Engineer: Which surface does this nanobody cover on its target, a BolA family protein from Alteromonadaceae?

The target sequence: MEISEIEALLKDKLELTEVYVKGEGSHYTVIAVSDSFNKMSRVQRQQAVYGPLQDKISDGTMHAISIKTFSEADWQRERQFHLPQ

The starting nanobody: QVQLQESGGGLVQPGGSLRLSCAASGSDFIFDEMGWYRQAPGKQRELVAAISSGGSTNYADSVKGRFTISRDNAKNTVYLQMNSLKPEDTAVYYCTALSLEEETYYWGQGTQVTVSS

The two are predicted to dock like this:
Amino acid sequence: MEISEIEALLKDKLELTEVYVKGEGSHYTVIAVSDSFNKMSRVQRQQAVYGPLQDKISDGTMHAISIKTFSEADWQRERQFHLPQ
Amino acid sequence: QVQLQESGGGLVQPGGSLRLSCAASGSDFIFDEMGWYRQAPGKQRELVAAISSGGSTNYADSVKGRFTISRDNAKNTVYLQMNSLKPEDTAVYYCTALSLEEETYYWGQGTQVTVSS
């Protein structure tokens, strides 16, 4: 599955302000930004991002996904540490 | 590298039983949640059952009273006892595990369960 397909799927299914995906081998990392995460527990945040991907990850090329969630305010502070510039 | 290995799937007649197992390797930590999802042909993947590290369980309505999830934290292993199986339980069953410390979901390759006369 292409990185851009994952980003598009998450944007389509969730109320995300921003989404960034990168992959290395069978391990993927998602950064998801939305104020909707503020009212969720840590487990709920993970489940919210993981859920839309379940149907797509069964093709055997992805075995793990790391999910980092941020509010918009937190992302404004943290983006310099996570994005290439 | 964490890996999840499912076992226990197979062909069974309606009304029969199967026990699925899933062992996690490559980690020293206890997962915050382990669980089972299933996907039947042409259907969306759905949660079947989940169990927290503290033993709290959650089941899909369609399996309540028939399926029992359990875990052995010392072995990093989750189990699904499936009783009174029906043809609509036919699916690929996927093991999942969540580590909040690693902020990572892991999943296995799946095991086929077929309920047919």
């Amino acid at each position: 599955m292409e990185i851009s397909e994952i980003e598009a799927l998450l944007k389509d299914k969730l109320e995300l302000t921003e989404v960034y995906v990168k992959g290395e081998g069978s391990h993927y990392t998602v950064i998801a930004v939305s104020d909707s995460f503020n009212k969720m527990s840590r487990v709920q945040r993970q489940q919210a991002v993981y859920g839309p991907l379940q149907d797509k990850i069964s093709d055997g090329t992805m075995h793990a996904i790391s999910i980092k969630t941020f509010s918009e305010a937190d992302w404004q502070r943290e983006r310099q540490f996570h994005l290439p510039q | 590298q964490v890996q999840l290995q499912e076992s226990g799937g197979g062909l069974v007649q309606p009304g029969g039983s199967l026990r699925l197992s899933c062992a996690a390797s490559g980690s020293d930590f206890i997962f915050d949640e382990m669980g089972w999802y299933r996907q039947a042909p042409g259907k969306q993947r759905e949660l079947v059952a989940a169990i927290s590290s503290g033993g709290s369980t959650n089941y899909a309505d369609s399996v309540k009273g028939r399926f029992t999830i359990s875990r052995d934290n010392a072995k990093n292993t989750v189990y699904l006892q499936m009783n009174s199986l029906k043809p609509e339980d036919t699916a690929v069953y996927y093991c999942t595990a969540l580590s909040l410390e690693e902020e990572t979901y892991y999943w296995g390759q799946g095991t086929q369960v077929t309920v047919s006369s």

Analyst: It covers a helix and a neighbouring strand. The binder's CDR3 loop pairs backbone to backbone with target Ile65 and Ile67 in the strand, and its side chains reach target Arg42, Val43, Gln46, Gln47 and Tyr50 in the helix. Framework residues extend the interface. Numbering is sequential along each chain and follows no antibody scheme. All structures and binding outcomes here are predictions, with no affinity measurements behind them.

Engineer: Call the best design so far the template. What does L98K in CDR3 do to it?

Analyst: The model finds it less likely to bind. Binder Leu98 rests against target Val43 and Gln46, whereas the lysine variant has no reliable placement. A charge probably suits this partly nonpolar patch poorly.

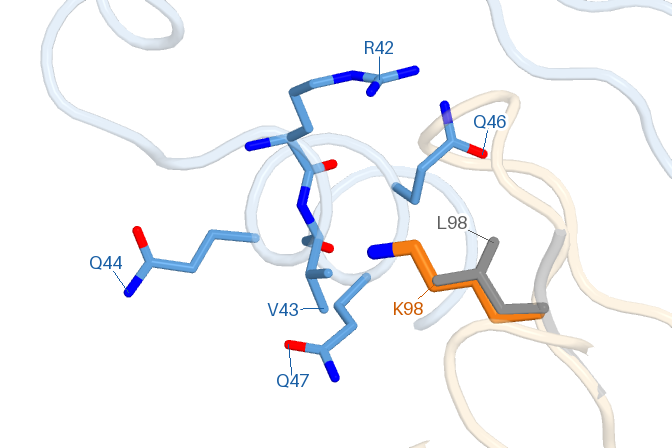
L98K laid onto the earlier pose, with the old side chain gray, the new one orange and target residues, including Val43 and Gln46, blue. These views use one predicted model apiece and draw its polar contacts as dashes; the text counts only contacts that most of the models share.

Engineer: And T104V, further along CDR3?

Analyst: Predicted binding becomes less likely. Binder Thr104 touches target Ile65 and hydrogen-bonds to target Ser66. Valine has a similar shape without the hydroxyl, and the pose becomes uncertain.

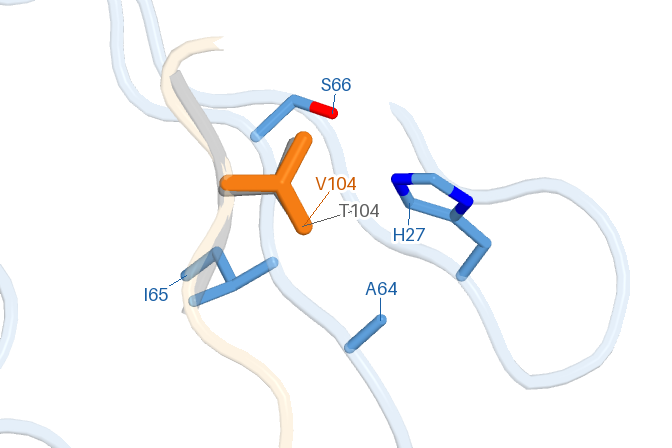
T104V beside target His27, Ala64, Ile65 and Ser66.

Engineer: What about Y105W, next door?

Analyst: That design is far more likely to bind, by the model, and becomes the template. Binder Tyr105 lies against target Gln46, Gln47 and Tyr50 and pairs with the backbone of target Ile65. Tryptophan keeps all that, hydrogen-bonds to Gln46 and adds packing against target Ile65 and Ile67. Its larger ring seems to bridge helix and strand.

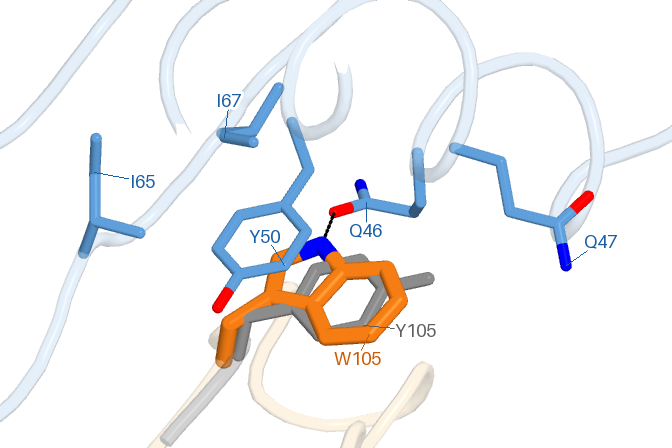
Y105W among target Gln46, Gln47, Tyr50, Ile65 and Ile67.

Engineer: With Y105W in place, how does T104I fare?

Analyst: It is predicted to be far less likely to bind. Isoleucine cannot make threonine's hydrogen bond to target Ser66, and no dependable pose emerges.

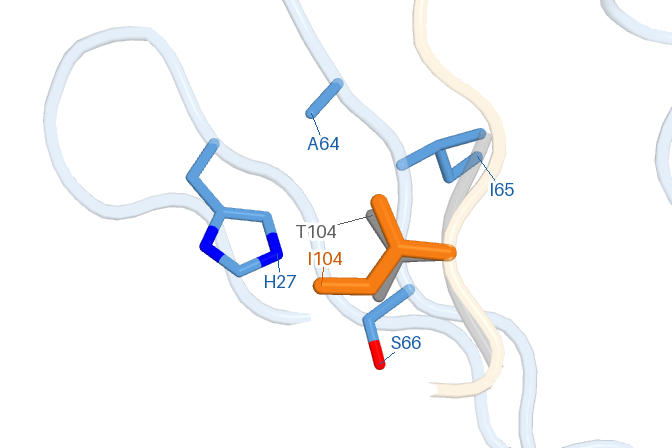
T104I near target Ala64, Ile65 and Ser66.

Engineer: And T104V on this template?

Analyst: By the model, binding is far less likely. Valine still touches target Ser66, but the hydrogen bond goes, as does the one from binder Trp105 to target Gln46. Since valine is nearly threonine's size, the hydroxyl appears to be what matters.

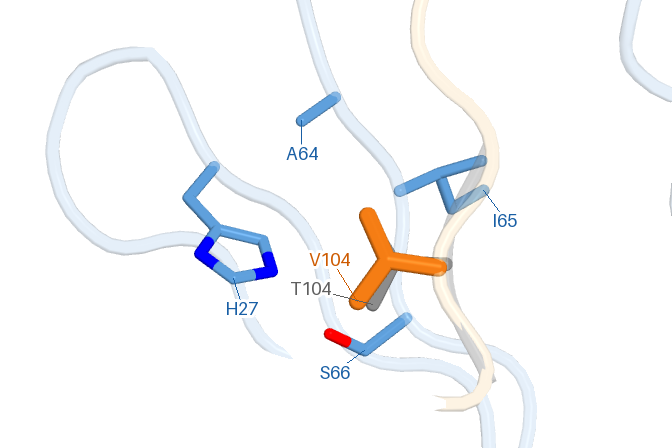
T104V with target Ser66 and nearby residues.

Engineer: What happens with W105F?

Analyst: The design comes out less likely to bind in the model. Phenylalanine retains the contact with target Tyr50 and the backbone pairing, but loses the hydrogen bond to target Gln46 and tryptophan's wider packing. An aromatic ring alone seems to do only part of the job.

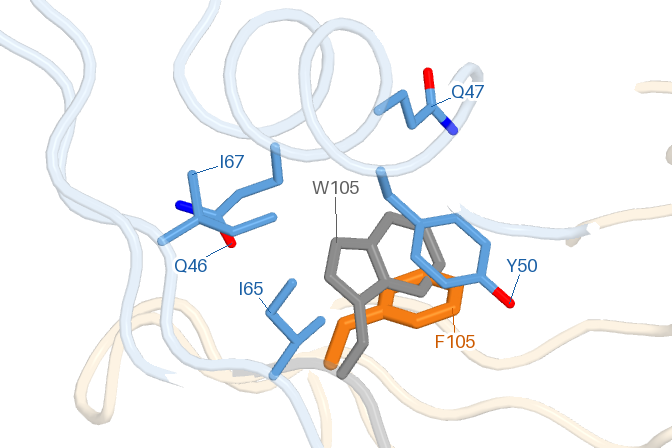
W105F among target Gln46, Tyr50, Ile65 and Ile67.

Engineer: How about L98F?

Analyst: The model rates it more likely to bind, so the template is now L98F+Y105W. Phenylalanine touches target Gln46, as leucine does. Elsewhere, binder Glu103 gains a salt bridge to target Arg42. Binder Glu33 and Trp107 lose hydrogen bonds to target Gln47 and the Met62 backbone respectively, and binder Gln44 leaves target Asp55. The flat ring may cover Gln46 better, but these mixed changes don't settle the cause.

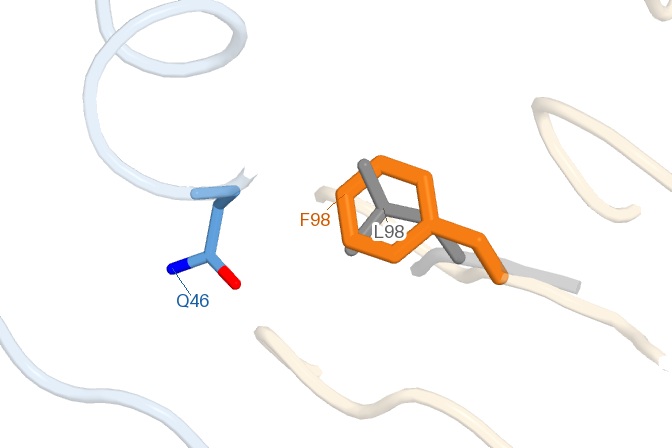
L98F beside target Gln46.

Engineer: What does W105R do to that template?

Analyst: It makes predicted binding less likely. Arginine still reaches target Tyr50 and keeps the backbone pairing, but gives up tryptophan's contacts with target Gln46 and Ile67. A flexible chain probably fills this space less well than a broad ring.

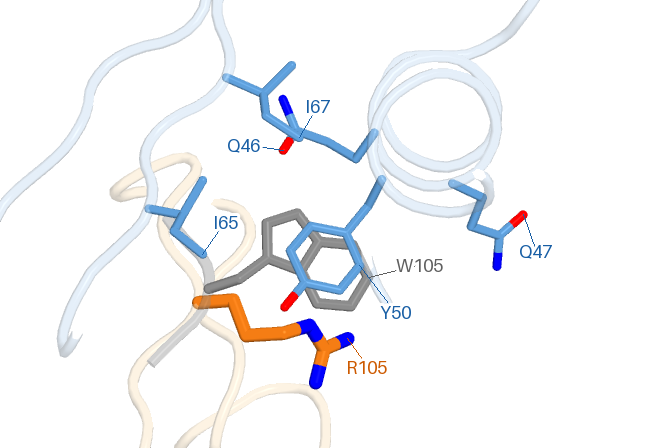
W105R with target Gln46, Tyr50, Ile65 and Ile67.

Engineer: And L100I, also in CDR3?

Analyst: The modelled chance of binding is about the same. Both residues sit against target Arg42 and Val43 and hydrogen-bond to Arg42 through their backbone. Binder Gln109 picks up a contact with target His63, with no evident benefit. The template keeps leucine.

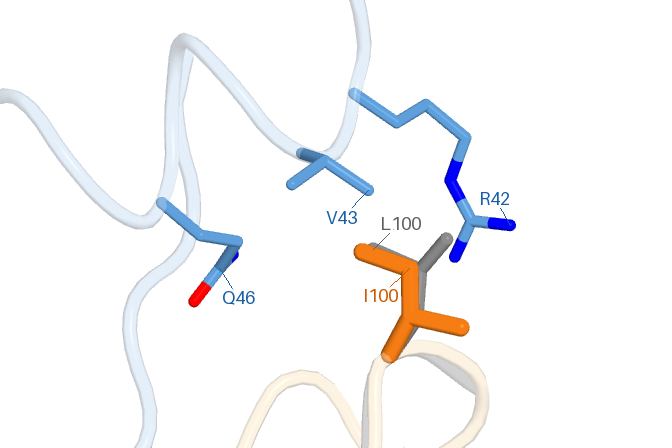
L100I near target Arg42, Val43 and Gln46.

Engineer: What about the neighbouring swap, E101D?

Analyst: It is about as likely to bind as the template, by the model, and isn't carried forward. Either acid only grazes target Arg42, so shortening the side chain probably disturbs little.

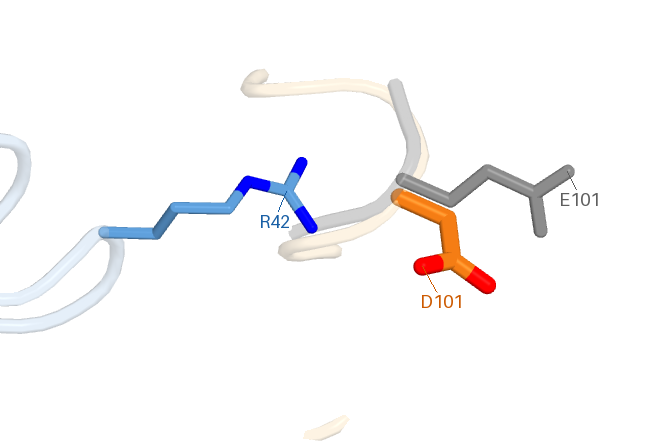
E101D beside target Arg42.

Engineer: How does the T104D trial turn out?

Analyst: Binding is far less likely in the prediction. Threonine's fit against target Ser66 gives way to an uncertain pose. Polarity alone is apparently insufficient: aspartate brings a charge and has no hydroxyl to donate a hydrogen bond.

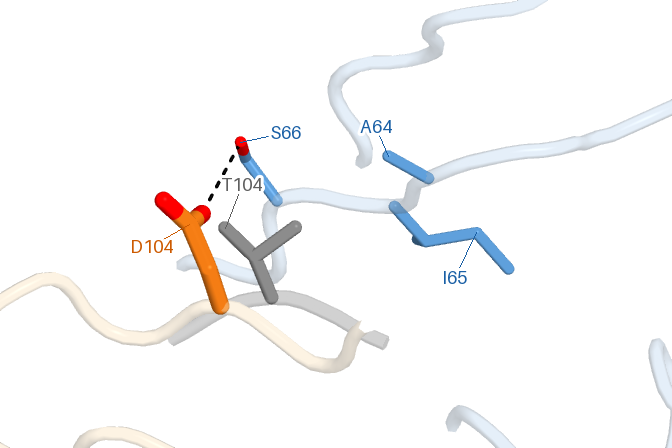
T104D alongside target Ala64, Ile65 and Ser66.

Engineer: And T104L?

Analyst: The model judges it far less likely to bind. Leucine stays in contact with target Ser66 but cannot hydrogen-bond to it, which again suggests that nonpolar contact cannot replace the hydroxyl.

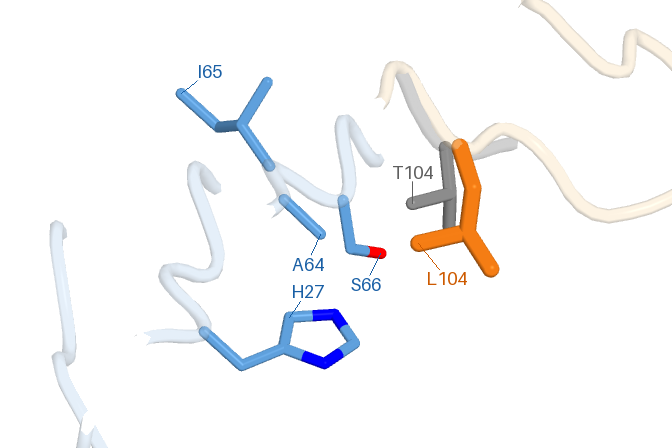
T104L near target His27, Ala64, Ile65 and Ser66.

Engineer: What comes of F98Y?

Analyst: That variant is less likely to bind, by the model. Tyrosine keeps the contact with target Gln46 and adds a hydrogen bond to it, but binder Trp105 loses both its bond and its packing there. The two side chains appear to compete for Gln46, so a new hydrogen bond can be a net loss.

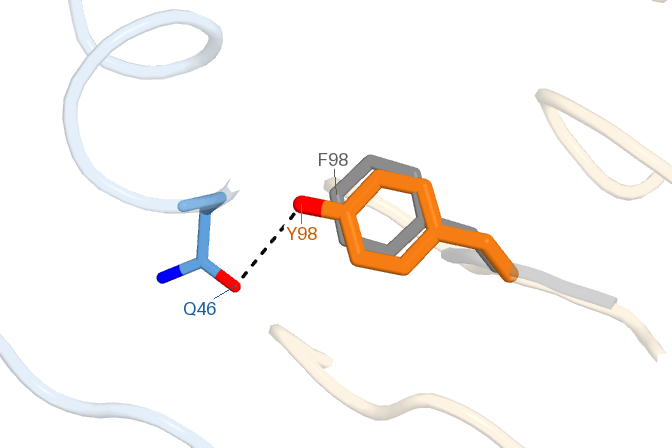
F98Y next to target Gln46.

Engineer: What about W105E?

Analyst: The predicted likelihood of binding falls sharply. Tryptophan spans target Gln46, Tyr50 and Ile67, while the glutamate variant cannot be placed with confidence. A smaller, charged side chain presumably covers that surface poorly.

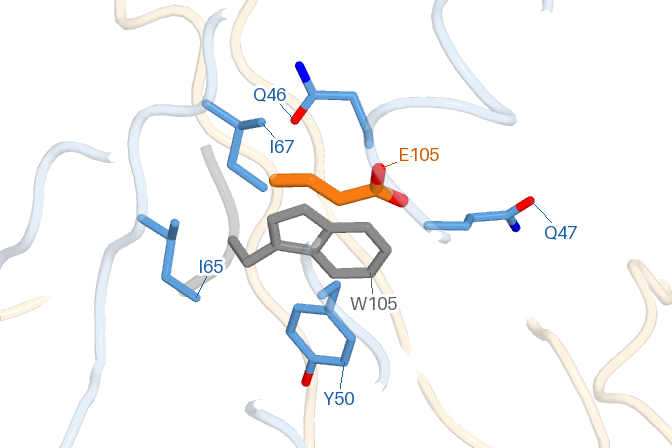
W105E among target Gln46, Tyr50, Ile65 and Ile67.

Engineer: And W105G?

Analyst: This too is far less likely to bind in the model. Glycine removes the side chain, and no trustworthy pose remains. Its backbone could in principle still pair with target Ile65, which suggests the pairing needs side-chain support.

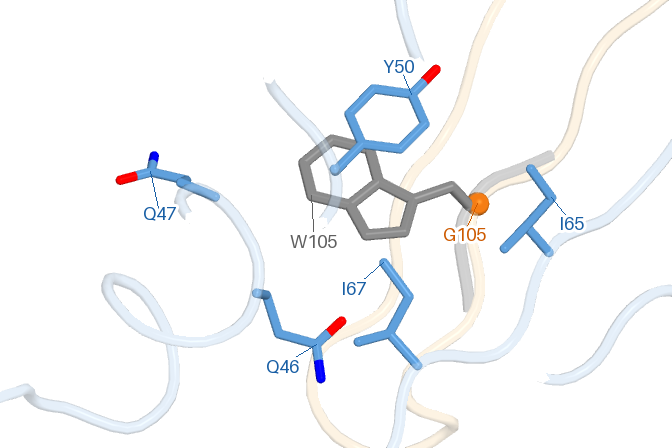
W105G laid onto the earlier pose, with target Gln46, Tyr50, Ile65 and Ile67.

Engineer: How does F98I fare?

Analyst: The model makes binding far less likely. The ring that lies against target Gln46 is gone, and the binder's placement is unresolved. Isoleucine is also hydrophobic, so shape may be the problem, as it branches right beside the backbone.

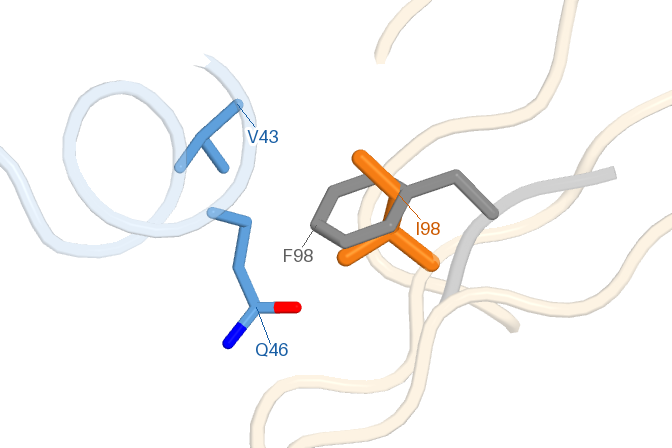
F98I near target Val43 and Gln46.

Engineer: What does E102S do, in the middle of CDR3?

Analyst: It leaves the predicted chance of binding essentially unchanged, and the template stays. Glutamate only brushes target Ser66, and serine is similarly peripheral to target Ser66 and Lys68.

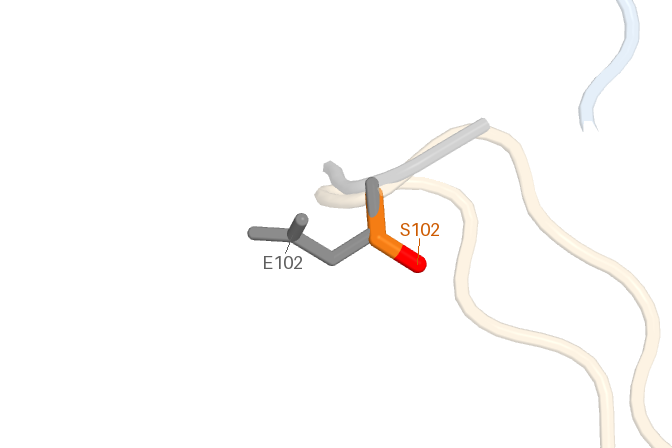
E102S, with no target residue close enough to be drawn.

Engineer: And F98T?

Analyst: It is far less likely to bind, according to the model. Phenylalanine's contact with target Gln46 gives way to no clear pose. Threonine is small, polar and branched like isoleucine, which fits a preference for a broad nonpolar side chain here.

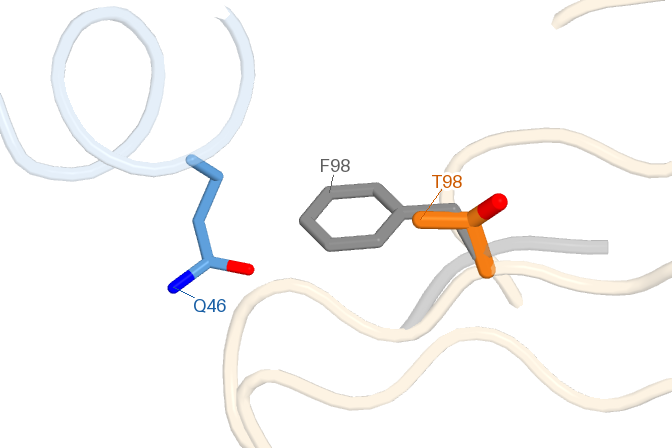
F98T beside target Gln46.

Engineer: What about T104I on the L98F+Y105W template?

Analyst: Modelled binding is less likely. Isoleucine touches target Ser66 without threonine's hydrogen bond. In the binder's framework, Trp107 regains its bond to the backbone of target Met62 but stops packing against target Tyr50, and binder Gln109 meets target His63. These shifts apparently don't make up for the hydroxyl.

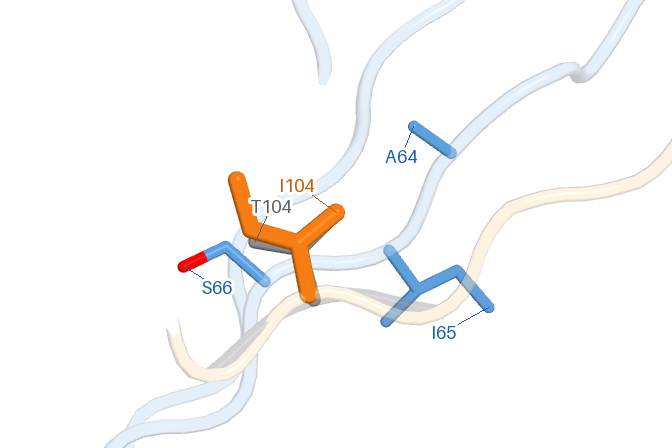
T104I alongside target Ala64, Ile65 and Ser66.

Engineer: Which design is best overall?

Analyst: L98F+Y105W, which the model finds far more likely to bind than the starting nanobody, with a confidently predicted interface.

Its sequence: QVQLQESGGGLVQPGGSLRLSCAASGSDFIFDEMGWYRQAPGKQRELVAAISSGGSTNYADSVKGRFTISRDNAKNTVYLQMNSLKPEDTAVYYCTAFSLEEETWYWGQGTQVTVSS

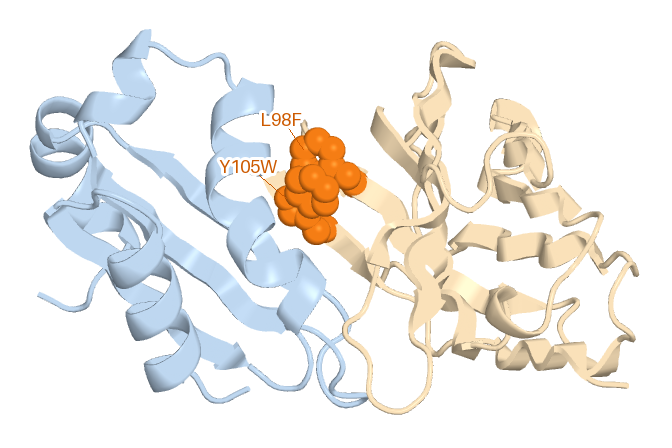
The whole complex, with the target pale blue, the binder pale orange and the L98F+Y105W side chains as orange spheres.

Engineer: So what does this target want from a binder?

Analyst: The predictions favor a CDR3 that pairs with the target's strand while covering its helix. Binder position 105 does best with tryptophan, which spans target Tyr50 and Ile67 and hydrogen-bonds to target Gln46. Binder position 104 favors threonine, whose hydroxyl meets target Ser66, and position 98 favors phenylalanine against Gln46.

Around that core, binder Glu103 forms salt bridges with target Arg42 and Lys68, and framework Tyr37, Arg45 and Trp107 add contacts, though no trial tests these residues. Binder position 100 accepts leucine or isoleucine, and 101 and 102 tolerate the swaps tried. The predictions argue against replacing the tryptophan with smaller or charged residues, putting nonpolar or acidic residues at 104, and giving 98 a positive charge, a branch beside the backbone or a hydroxyl that competes for target Gln46.